# Mutating a nanobody against the chaperone-modulator protein CbpM

Target, CbpM from Pseudomonadota: MIVLDEEEITLADLTRTCRVRTEWVMELVDEGVIEPRSHAGPQWRFSATSIVRIQKAQRLQSDLGVNVPGIALALQLLDRIDNLESRLRAASVRPELHDHDDD

Starting nanobody (VHH): QVQLVETGGGLVQPGGSLRLSCAASGFTISDDVMGWARQVPGKGLEWVSYIFPEDYTLYQDSVKGRFTISRDNAKSTVYLQMNSLKPEDTAVYYCATFKVGSSDTPILESWGQGTQVTVSS

Structure prediction before any mutation:
Amino acid sequence: MIVLDEEEITLADLTRTCRVRTEWVMELVDEGVIEPRSHAGPQWRFSATSIVRIQKAQRLQSDLGVNVPGIALALQLLDRIDNLESRLRAASVRPELHDHDDD
Amino acid sequence: QVQLVETGGGLVQPGGSLRLSCAASGFTISDDVMGWARQVPGKGLEWVSYIFPEDYTLYQDSVKGRFTISRDNAKSTVYLQMNSLKPEDTAVYYCATFKVGSSDTPILESWGQGTQVTVSS
């Protein structure tokens, strides 16, 4: 069985897959851009979805030239926008049904 | 709005091959996770394969070595090449996209209407 949110990738595989330096990934962790699922000892593991977060961080750095604190701020704001938009759509899931509530 | 359209299903004999295509619009497929799921008759939905940015791929054990997920970003299309098909691969196949934020839990964003694959002997 394969479940996307249970899939993990090691730090070594993450850095190799994304072609980034380990030091840069550690900066992302320090700033809260990504969080390890397990960090007992030297074998850090991440959700495989961290690949997506790292790609977004790379584009912000390459396109805008922002440092890691700037990347973290940008992603936090984008995540908040996504969250607010999602909550707004959920609030409109049950629109007034004129046919059901005819006066 | 993200729209996904699956094609390429059909009837095939055991041991045969099919290539499924998933055309995406309104979204940049290289930025997020795409996947294939299947609805097997008499069973629930099960995830078959995922493709991540940088072409990191994952496969269900039952299809490893037989199925290959890939994508062509210029065409906004994800493929599932299915070889050595077996009767148990008979299902409706759906492609899907996921949104990944700060949470480890990906959110299913969109999925298509599905394409039928029938492997009959």

Numbering runs sequentially along each chain, without an antibody scheme. The starting nanobody covered the target's N-terminal strand around Leu4 and a neighboring helical surface that includes Thr17, Ile51 and Gln55. Binder CDR2 supplied much of the packing, while CDR1 and CDR3 formed salt bridges to target Arg59 and Arg37, respectively.

All structures and effects on binding here are computational judgments from a model's scoring of the interface, not measurements. Each variant was built on the running best, initially the starting nanobody, and compared with it. Mutations always refer to the binder.

## Asp55Gly, Pro106Leu and Glu109Asp

Pro106 in CDR3 rested against target Leu4, Asp5 and Thr49, while Asp55 in CDR2 and Glu109 in CDR3 had no steady target contact. The variant was far inferior by the score. It yielded no reliable pose, so contacts cannot explain the loss.

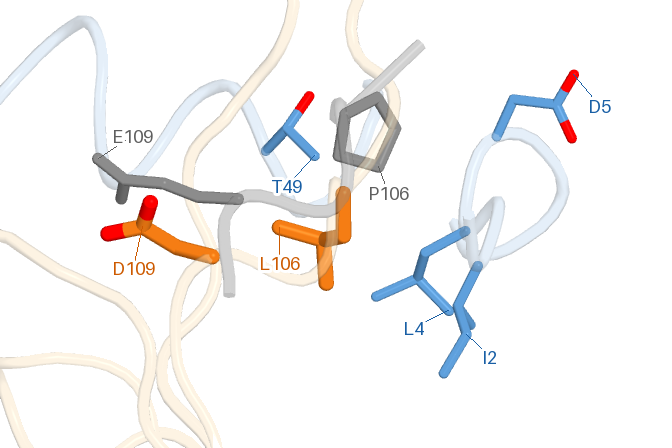
Pro106Leu and Glu109Asp with target Ile2, Leu4, Asp5 and Thr49, showing old side chains in gray, new ones in orange and target residues in blue. Each close-up shows one of several predicted models, with close polar atoms joined by dashes; the text follows the consensus of the predictions, so the two can differ.

## Phe52Tyr and Asp55Gly

Binder Phe52 in CDR2 packed against target Leu4, Ala48, Thr49 and Ile51; Asp55 had no regular partner. This pair also scored as greatly inferior, with no dependable pose. A hydroxyl may be unwelcome in that mostly nonpolar patch, or Gly55, common to both variants so far, may have loosened the loop.

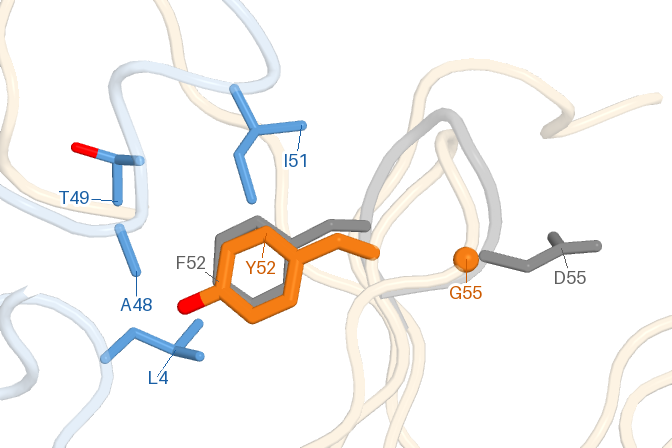
Phe52Tyr and Asp55Gly with target Leu4, Ala48, Thr49 and Ile51.

## Phe98Lys and Asp104Glu

In CDR3, Phe98 touched target Leu4, and Asp104 formed a salt bridge with target Arg37 beside Ser47. The score judged the variant far inferior, and its placement was uncertain. Lysine puts charge at a hydrophobic contact and glutamate lengthens the salt bridge's acidic arm; either could have hurt.

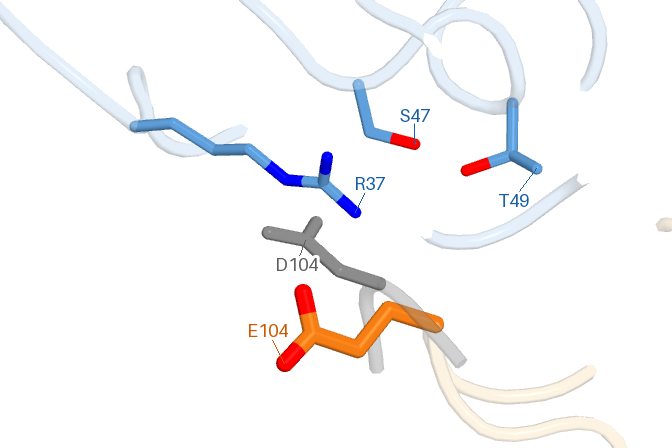
Asp104Glu, laid onto the earlier pose, with target Arg37, Ser47 and Thr49.

## Asp31Gly and Ser102Trp

Asp31 in CDR1 paired with target Arg59, and Ser102 in CDR3 made a backbone hydrogen bond to target Asp79. The result was inferior by a wide margin, without a trustworthy pose. Removing a salt bridge and inserting a bulky indole are both plausible causes.

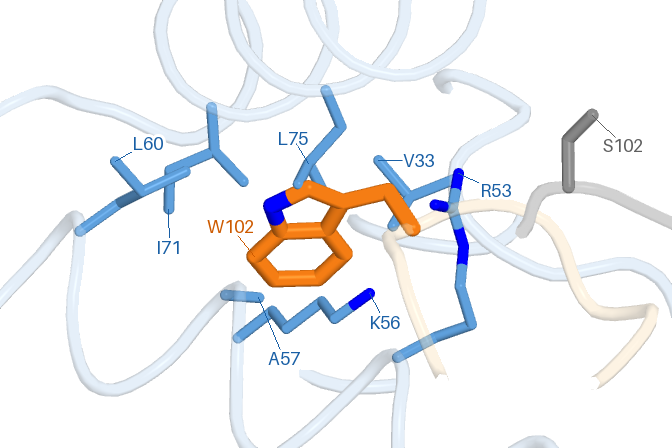
Ser102Trp, laid onto the earlier pose, with target residues including Arg53, Lys56 and Leu75.

## Tyr50Arg, Asp104Glu and Thr105Asp

Tyr50 in CDR2 lay against target Ile2 and Leu4. In CDR3, Asp104 engaged target Arg37, and Thr105 only grazed target Asp5. By the score, this variant was much inferior, and no convincing pose emerged. Arginine beside aliphatic residues and an added acid near an acidic stretch both seem poor matches, and Glu104 was again present.

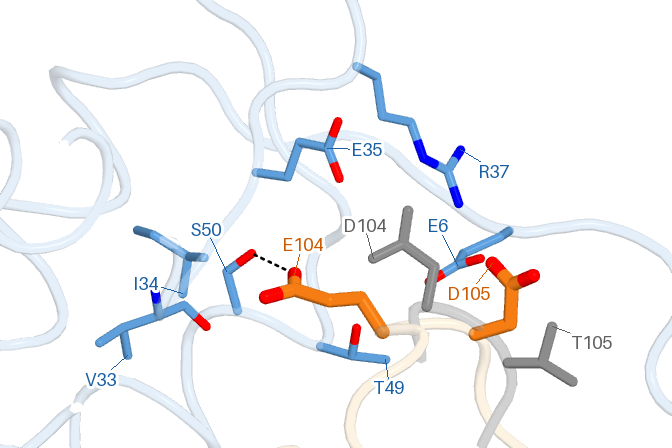
Asp104Glu and Thr105Asp with target residues including Glu6, Glu35, Arg37 and Thr49.

## Glu54Tyr and Pro106Leu

Glu54 in CDR2 touched only target Thr17, while Pro106 contacted target Leu4, Asp5 and Thr49. The variant proved far superior by the score and became the running best, carrying both mutations forward.

The pose shifted. Tyr54 spread across target Thr17, Cys18, Ile51 and Gln55 and hydrogen-bonded to Gln58. Leu106 packed against target Leu4 and paired its backbone with Ile2. Binder Asp104 gained a backbone bond to target Leu4, and Asp31 a hydrogen bond to target Gln55, although binder Val33 and Phe98 lost target Leu4.

The aromatic ring probably covered the helical surface better, while replacing proline supplied a backbone NH suited to strand pairing. Neither mutation was isolated, and Leu106 had already appeared in an inferior combination.

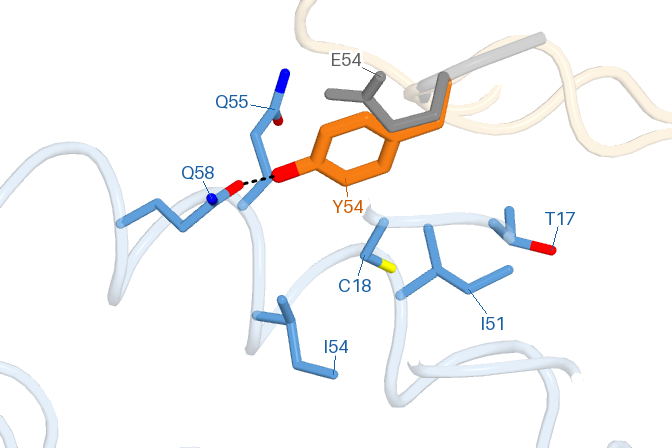
Glu54Tyr with target Thr17, Cys18, Ile51, Gln55 and Gln58.

## Tyr54Asn and Thr105Val

Tyr54 covered the target patch around Cys18 and Ile51, and Thr105 now touched target Met1 and Val3. Changing both gave a markedly inferior score. Asn54 bonded to the backbone of target Thr17 and touched Gln55 but no longer reached Cys18, Ile51 or Gln58. Val105 kept only target Val3, and CDR1 lost its hydrogen bonds to target Gln55. A small amide probably could not replace the ring's coverage.

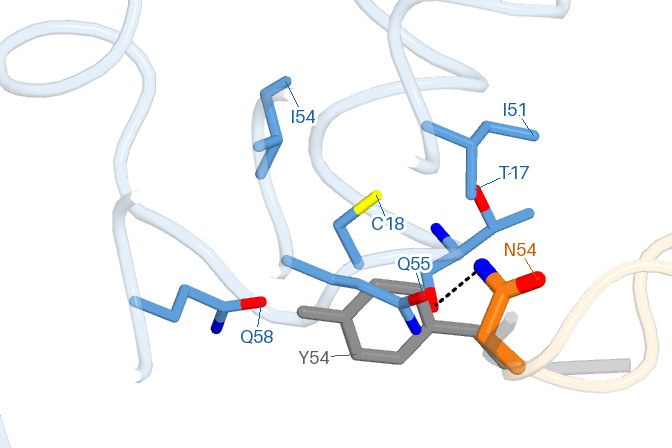
Tyr54Asn with target Thr17, Cys18, Ile51, Gln55 and Gln58.

## Pro53Asn and Thr105Val

Pro53 in CDR2 sat against target Ile51, Val52 and Gln55, and Thr105 against target Met1 and Val3. The score placed this variant far below the running best. Asn53 hydrogen-bonded to target Gln55 but left both hydrophobic residues, Asp31 lost its own bond to that glutamine, and Val105 merely brushed the target strand. Exchanging nonpolar packing for a polar contact was probably a poor trade.

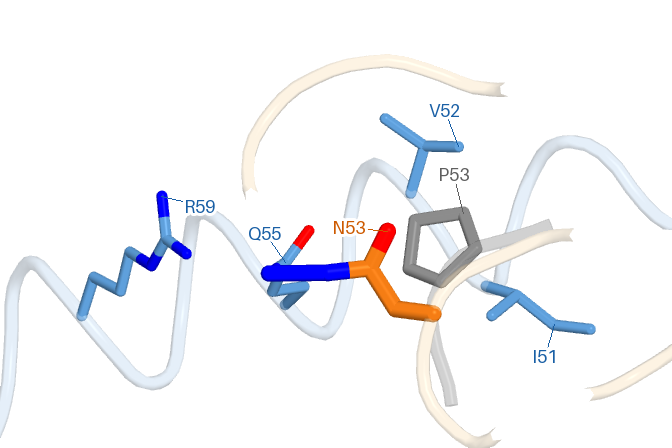
Pro53Asn with target Ile51, Val52, Gln55 and Arg59.

## Lys99Asn, Thr105Trp and Leu106Phe

Within CDR3, Lys99 skimmed target Asp82 and Ser86, Thr105 touched target Met1 and Val3, and Leu106 contacted target Ile2 and Leu4. The trio was heavily inferior by the score. Trp105 moved to target Leu4 and Asp5, while Asn99 and Phe106 had no steady contacts. The backbone bonds from binder positions 104 and 106 to the strand vanished, suggesting that the adjacent large rings disrupted pairing.

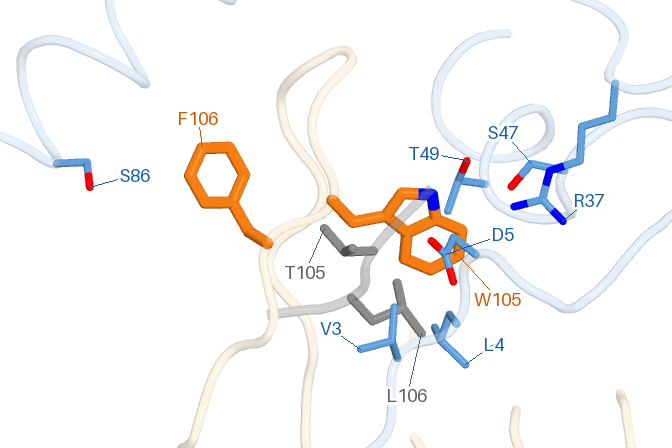
Thr105Trp and Leu106Phe with target residues including Val3, Leu4, Asp5 and Thr49.

## Phe52Gly and Leu58Val

In CDR2, Phe52 contacted target Leu4, Ala48 and Ile51, and Leu58 leaned on target Glu7. A sharply inferior score followed. Val58 retained Glu7, but Gly52 made no steady contact. The pose moved, separating binder Tyr50 from target Ile2 and breaking Asp104's backbone bond to target Leu4. Removing the whole side chain at 52 probably left a gap.

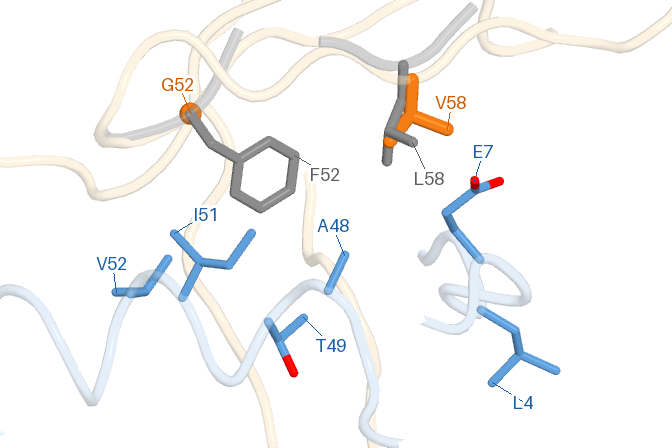
Phe52Gly and Leu58Val with target Leu4, Glu7, Ala48 and Ile51.

## Tyr56His and Leu106Asn

Tyr56 in CDR2 spanned target Ile9, Thr17, Ala48 and Ile51, while Leu106 held the target strand at Ile2 and Leu4. This variant came out far inferior and could not be placed reliably. Both replacements are more polar, so weaker hydrophobic packing is a possible explanation.

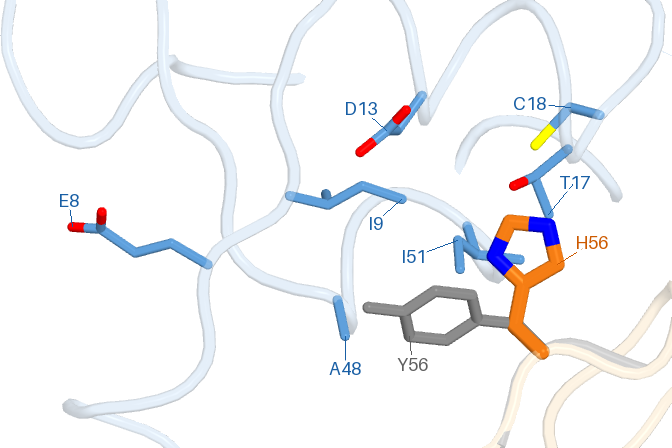
Tyr56His, laid onto the earlier pose, with target residues including Ile9, Thr17, Ala48 and Ile51.

## Tyr50Phe, Phe52Val and Leu58Met

In CDR2, Tyr50 touched target Ile2, Phe52 touched target Leu4, Ala48 and Ile51, and Leu58 touched target Glu7. The score rated the combination superior, and all three mutations passed into the new running best.

Phe50 met target Val3, binder Val52 retained target Ile51, and Met58 reached target Ala48 as well as Glu7. Framework Leu45 and Trp47 picked up target Met1 and Val3, respectively, and Tyr56 hydrogen-bonded to target Glu7. Some contacts went, including Pro53's with target Ile51 and Ser30's backbone bond to target Gln55. Asp104 now paired its backbone with target Asp5 instead of Leu4. The mutations may jointly have let the strand settle against the framework, but their contributions cannot be separated.

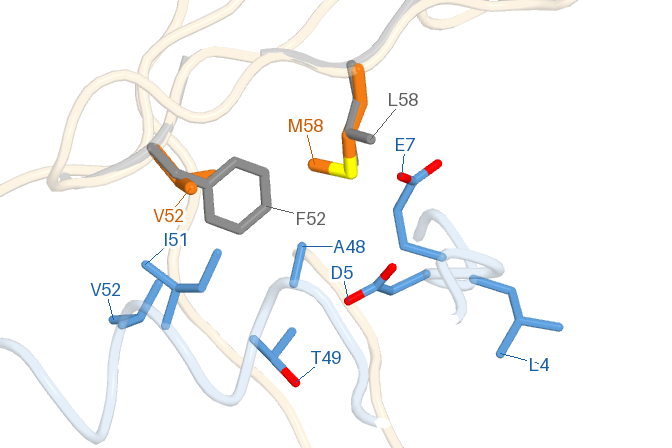
Phe52Val and Leu58Met with target residues including Leu4, Glu7, Ala48 and Ile51.

## Pro53Ile and Tyr54Glu

Pro53 contacted target Val52 and Gln55, and Tyr54 covered target Thr17, Cys18, Ile51 and Gln55. Their replacement was strongly inferior by the score. Ile53 reached target Thr17, Ile51 and Gln55, but Glu54 had no steady partner, and Asp31 lost its bond to target Gln55. Isoleucine apparently could not compensate for the missing ring, and losing proline may also have altered the loop.

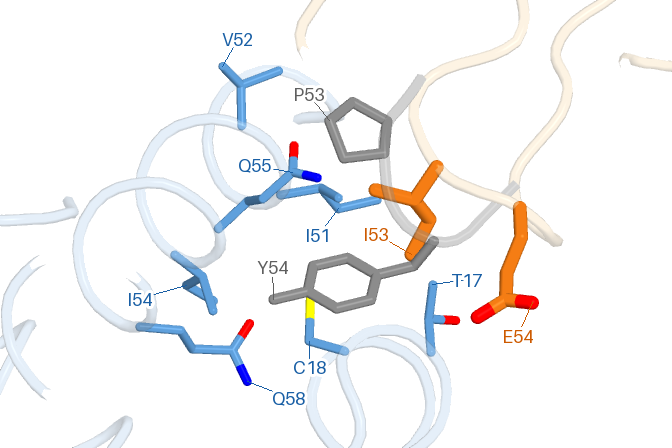
Pro53Ile and Tyr54Glu with target residues including Thr17, Cys18, Ile51 and Gln55.

## Val52Ala and Thr105Val

Binder Val52 touched target Ile51, and Thr105 now touched target Ile2. The variant scored as far inferior. Ala52 lost steady contact, Val105 switched to target Val3, and binder Trp47 and Phe50 slid from target Val3 to Leu4, while Leu45 lost target Met1. Alanine was probably too short, though the strand's displacement could also reflect Val105.

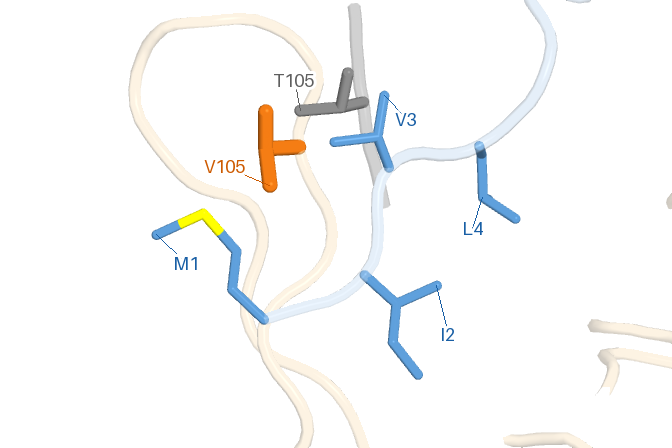
Thr105Val with target Met1, Ile2, Val3 and Leu4.

## Pro53Asp, Tyr56Phe and Asp104Arg

Pro53 packed against target Val52 and Gln55, and Tyr56 combined broad packing with a hydrogen bond to target Glu7. Asp104 bonded to target Asp5, Arg37, Ser47 and Thr49. The score was vastly inferior, with no credible pose. Arg104 would be expected to repel target Arg37, Phe56 lacks the bonding hydroxyl, and Asp53 brings charge beside a valine, so any could have contributed.

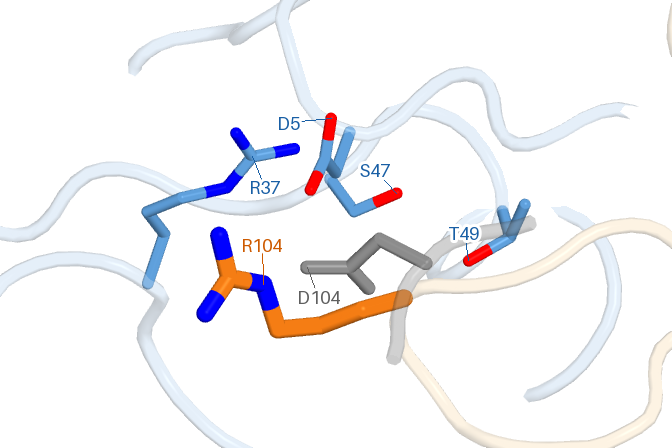
Asp104Arg with target Asp5, Arg37, Ser47 and Thr49.

## Phe50Met and Thr105Val

Phe50 rested on target Val3, and Thr105 on target Ile2. This pair was far inferior by the score. Met50 moved to target Ile2 and Val105 to target Met1. The framework contacts rearranged, and Tyr56 lost its hydrogen bond to target Glu7. The flexible methionine may have positioned the strand less well than a ring. Every variant containing Val105 was inferior, but each also carried another mutation.

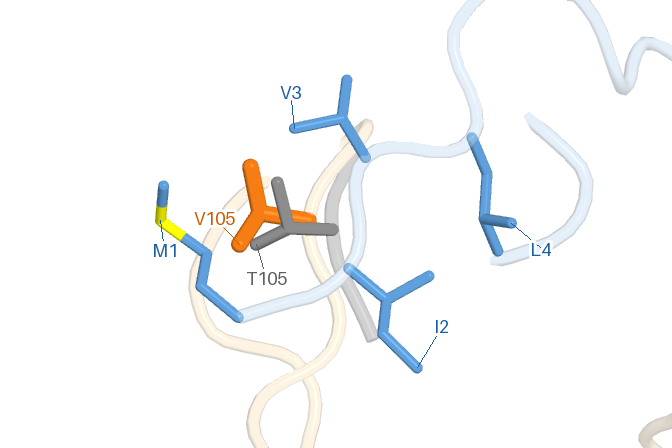
Thr105Val beside target Met1, Ile2, Val3 and Leu4.

## The overall best design

The overall best carried Tyr50Phe, Phe52Val, Glu54Tyr, Leu58Met and Pro106Leu. It was far superior to the start by the score, with a confidently predicted interface.

Final nanobody: QVQLVETGGGLVQPGGSLRLSCAASGFTISDDVMGWARQVPGKGLEWVSFIVPYDYTMYQDSVKGRFTISRDNAKSTVYLQMNSLKPEDTAVYYCATFKVGSSDTLILESWGQGTQVTVSS

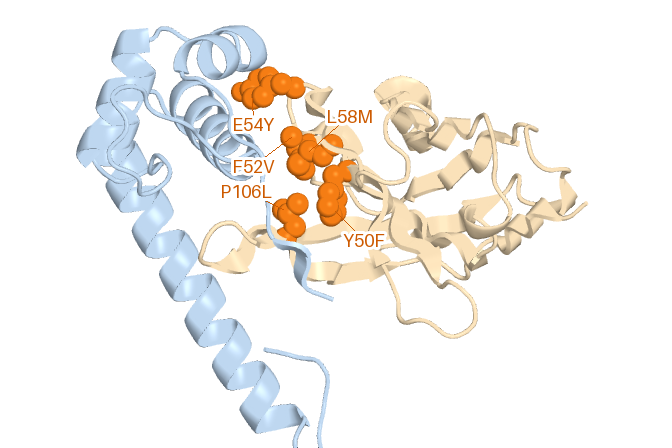
The whole final complex, with the target pale blue, the binder pale orange and side chains that differ from the start as orange spheres.

## What this target wants from a binder

Because mutations always came in groups, preferences at single positions remain inferences. On the target's helical surface, the predictions favor binder Tyr54 over Thr17, Cys18, Ile51 and Gln55, and Tyr56 over Ile9, Ala48 and Ile51, with its hydroxyl available to Glu7. Beside them, they favor proline at binder position 53, a nonpolar side chain larger than alanine at 52, and a long hydrophobic one such as methionine at 58.

Along the target's N-terminal strand, they favor an aromatic residue at binder position 50, supported by framework Leu45 and Trp47, and backbone pairing through Asp104, Leu106 and Leu108, with threonine kept at 105. Binder Asp31 and Asp104 provide the acidic partners for target Arg59 and Arg37.

The predictions argue against glycine at binder position 55, glycine, alanine or tyrosine at 52, asparagine or glutamate at 54, charge at hydrophobic contacts, bulky rings at 105 and 106 together, and lengthening Asp104 or reversing its charge.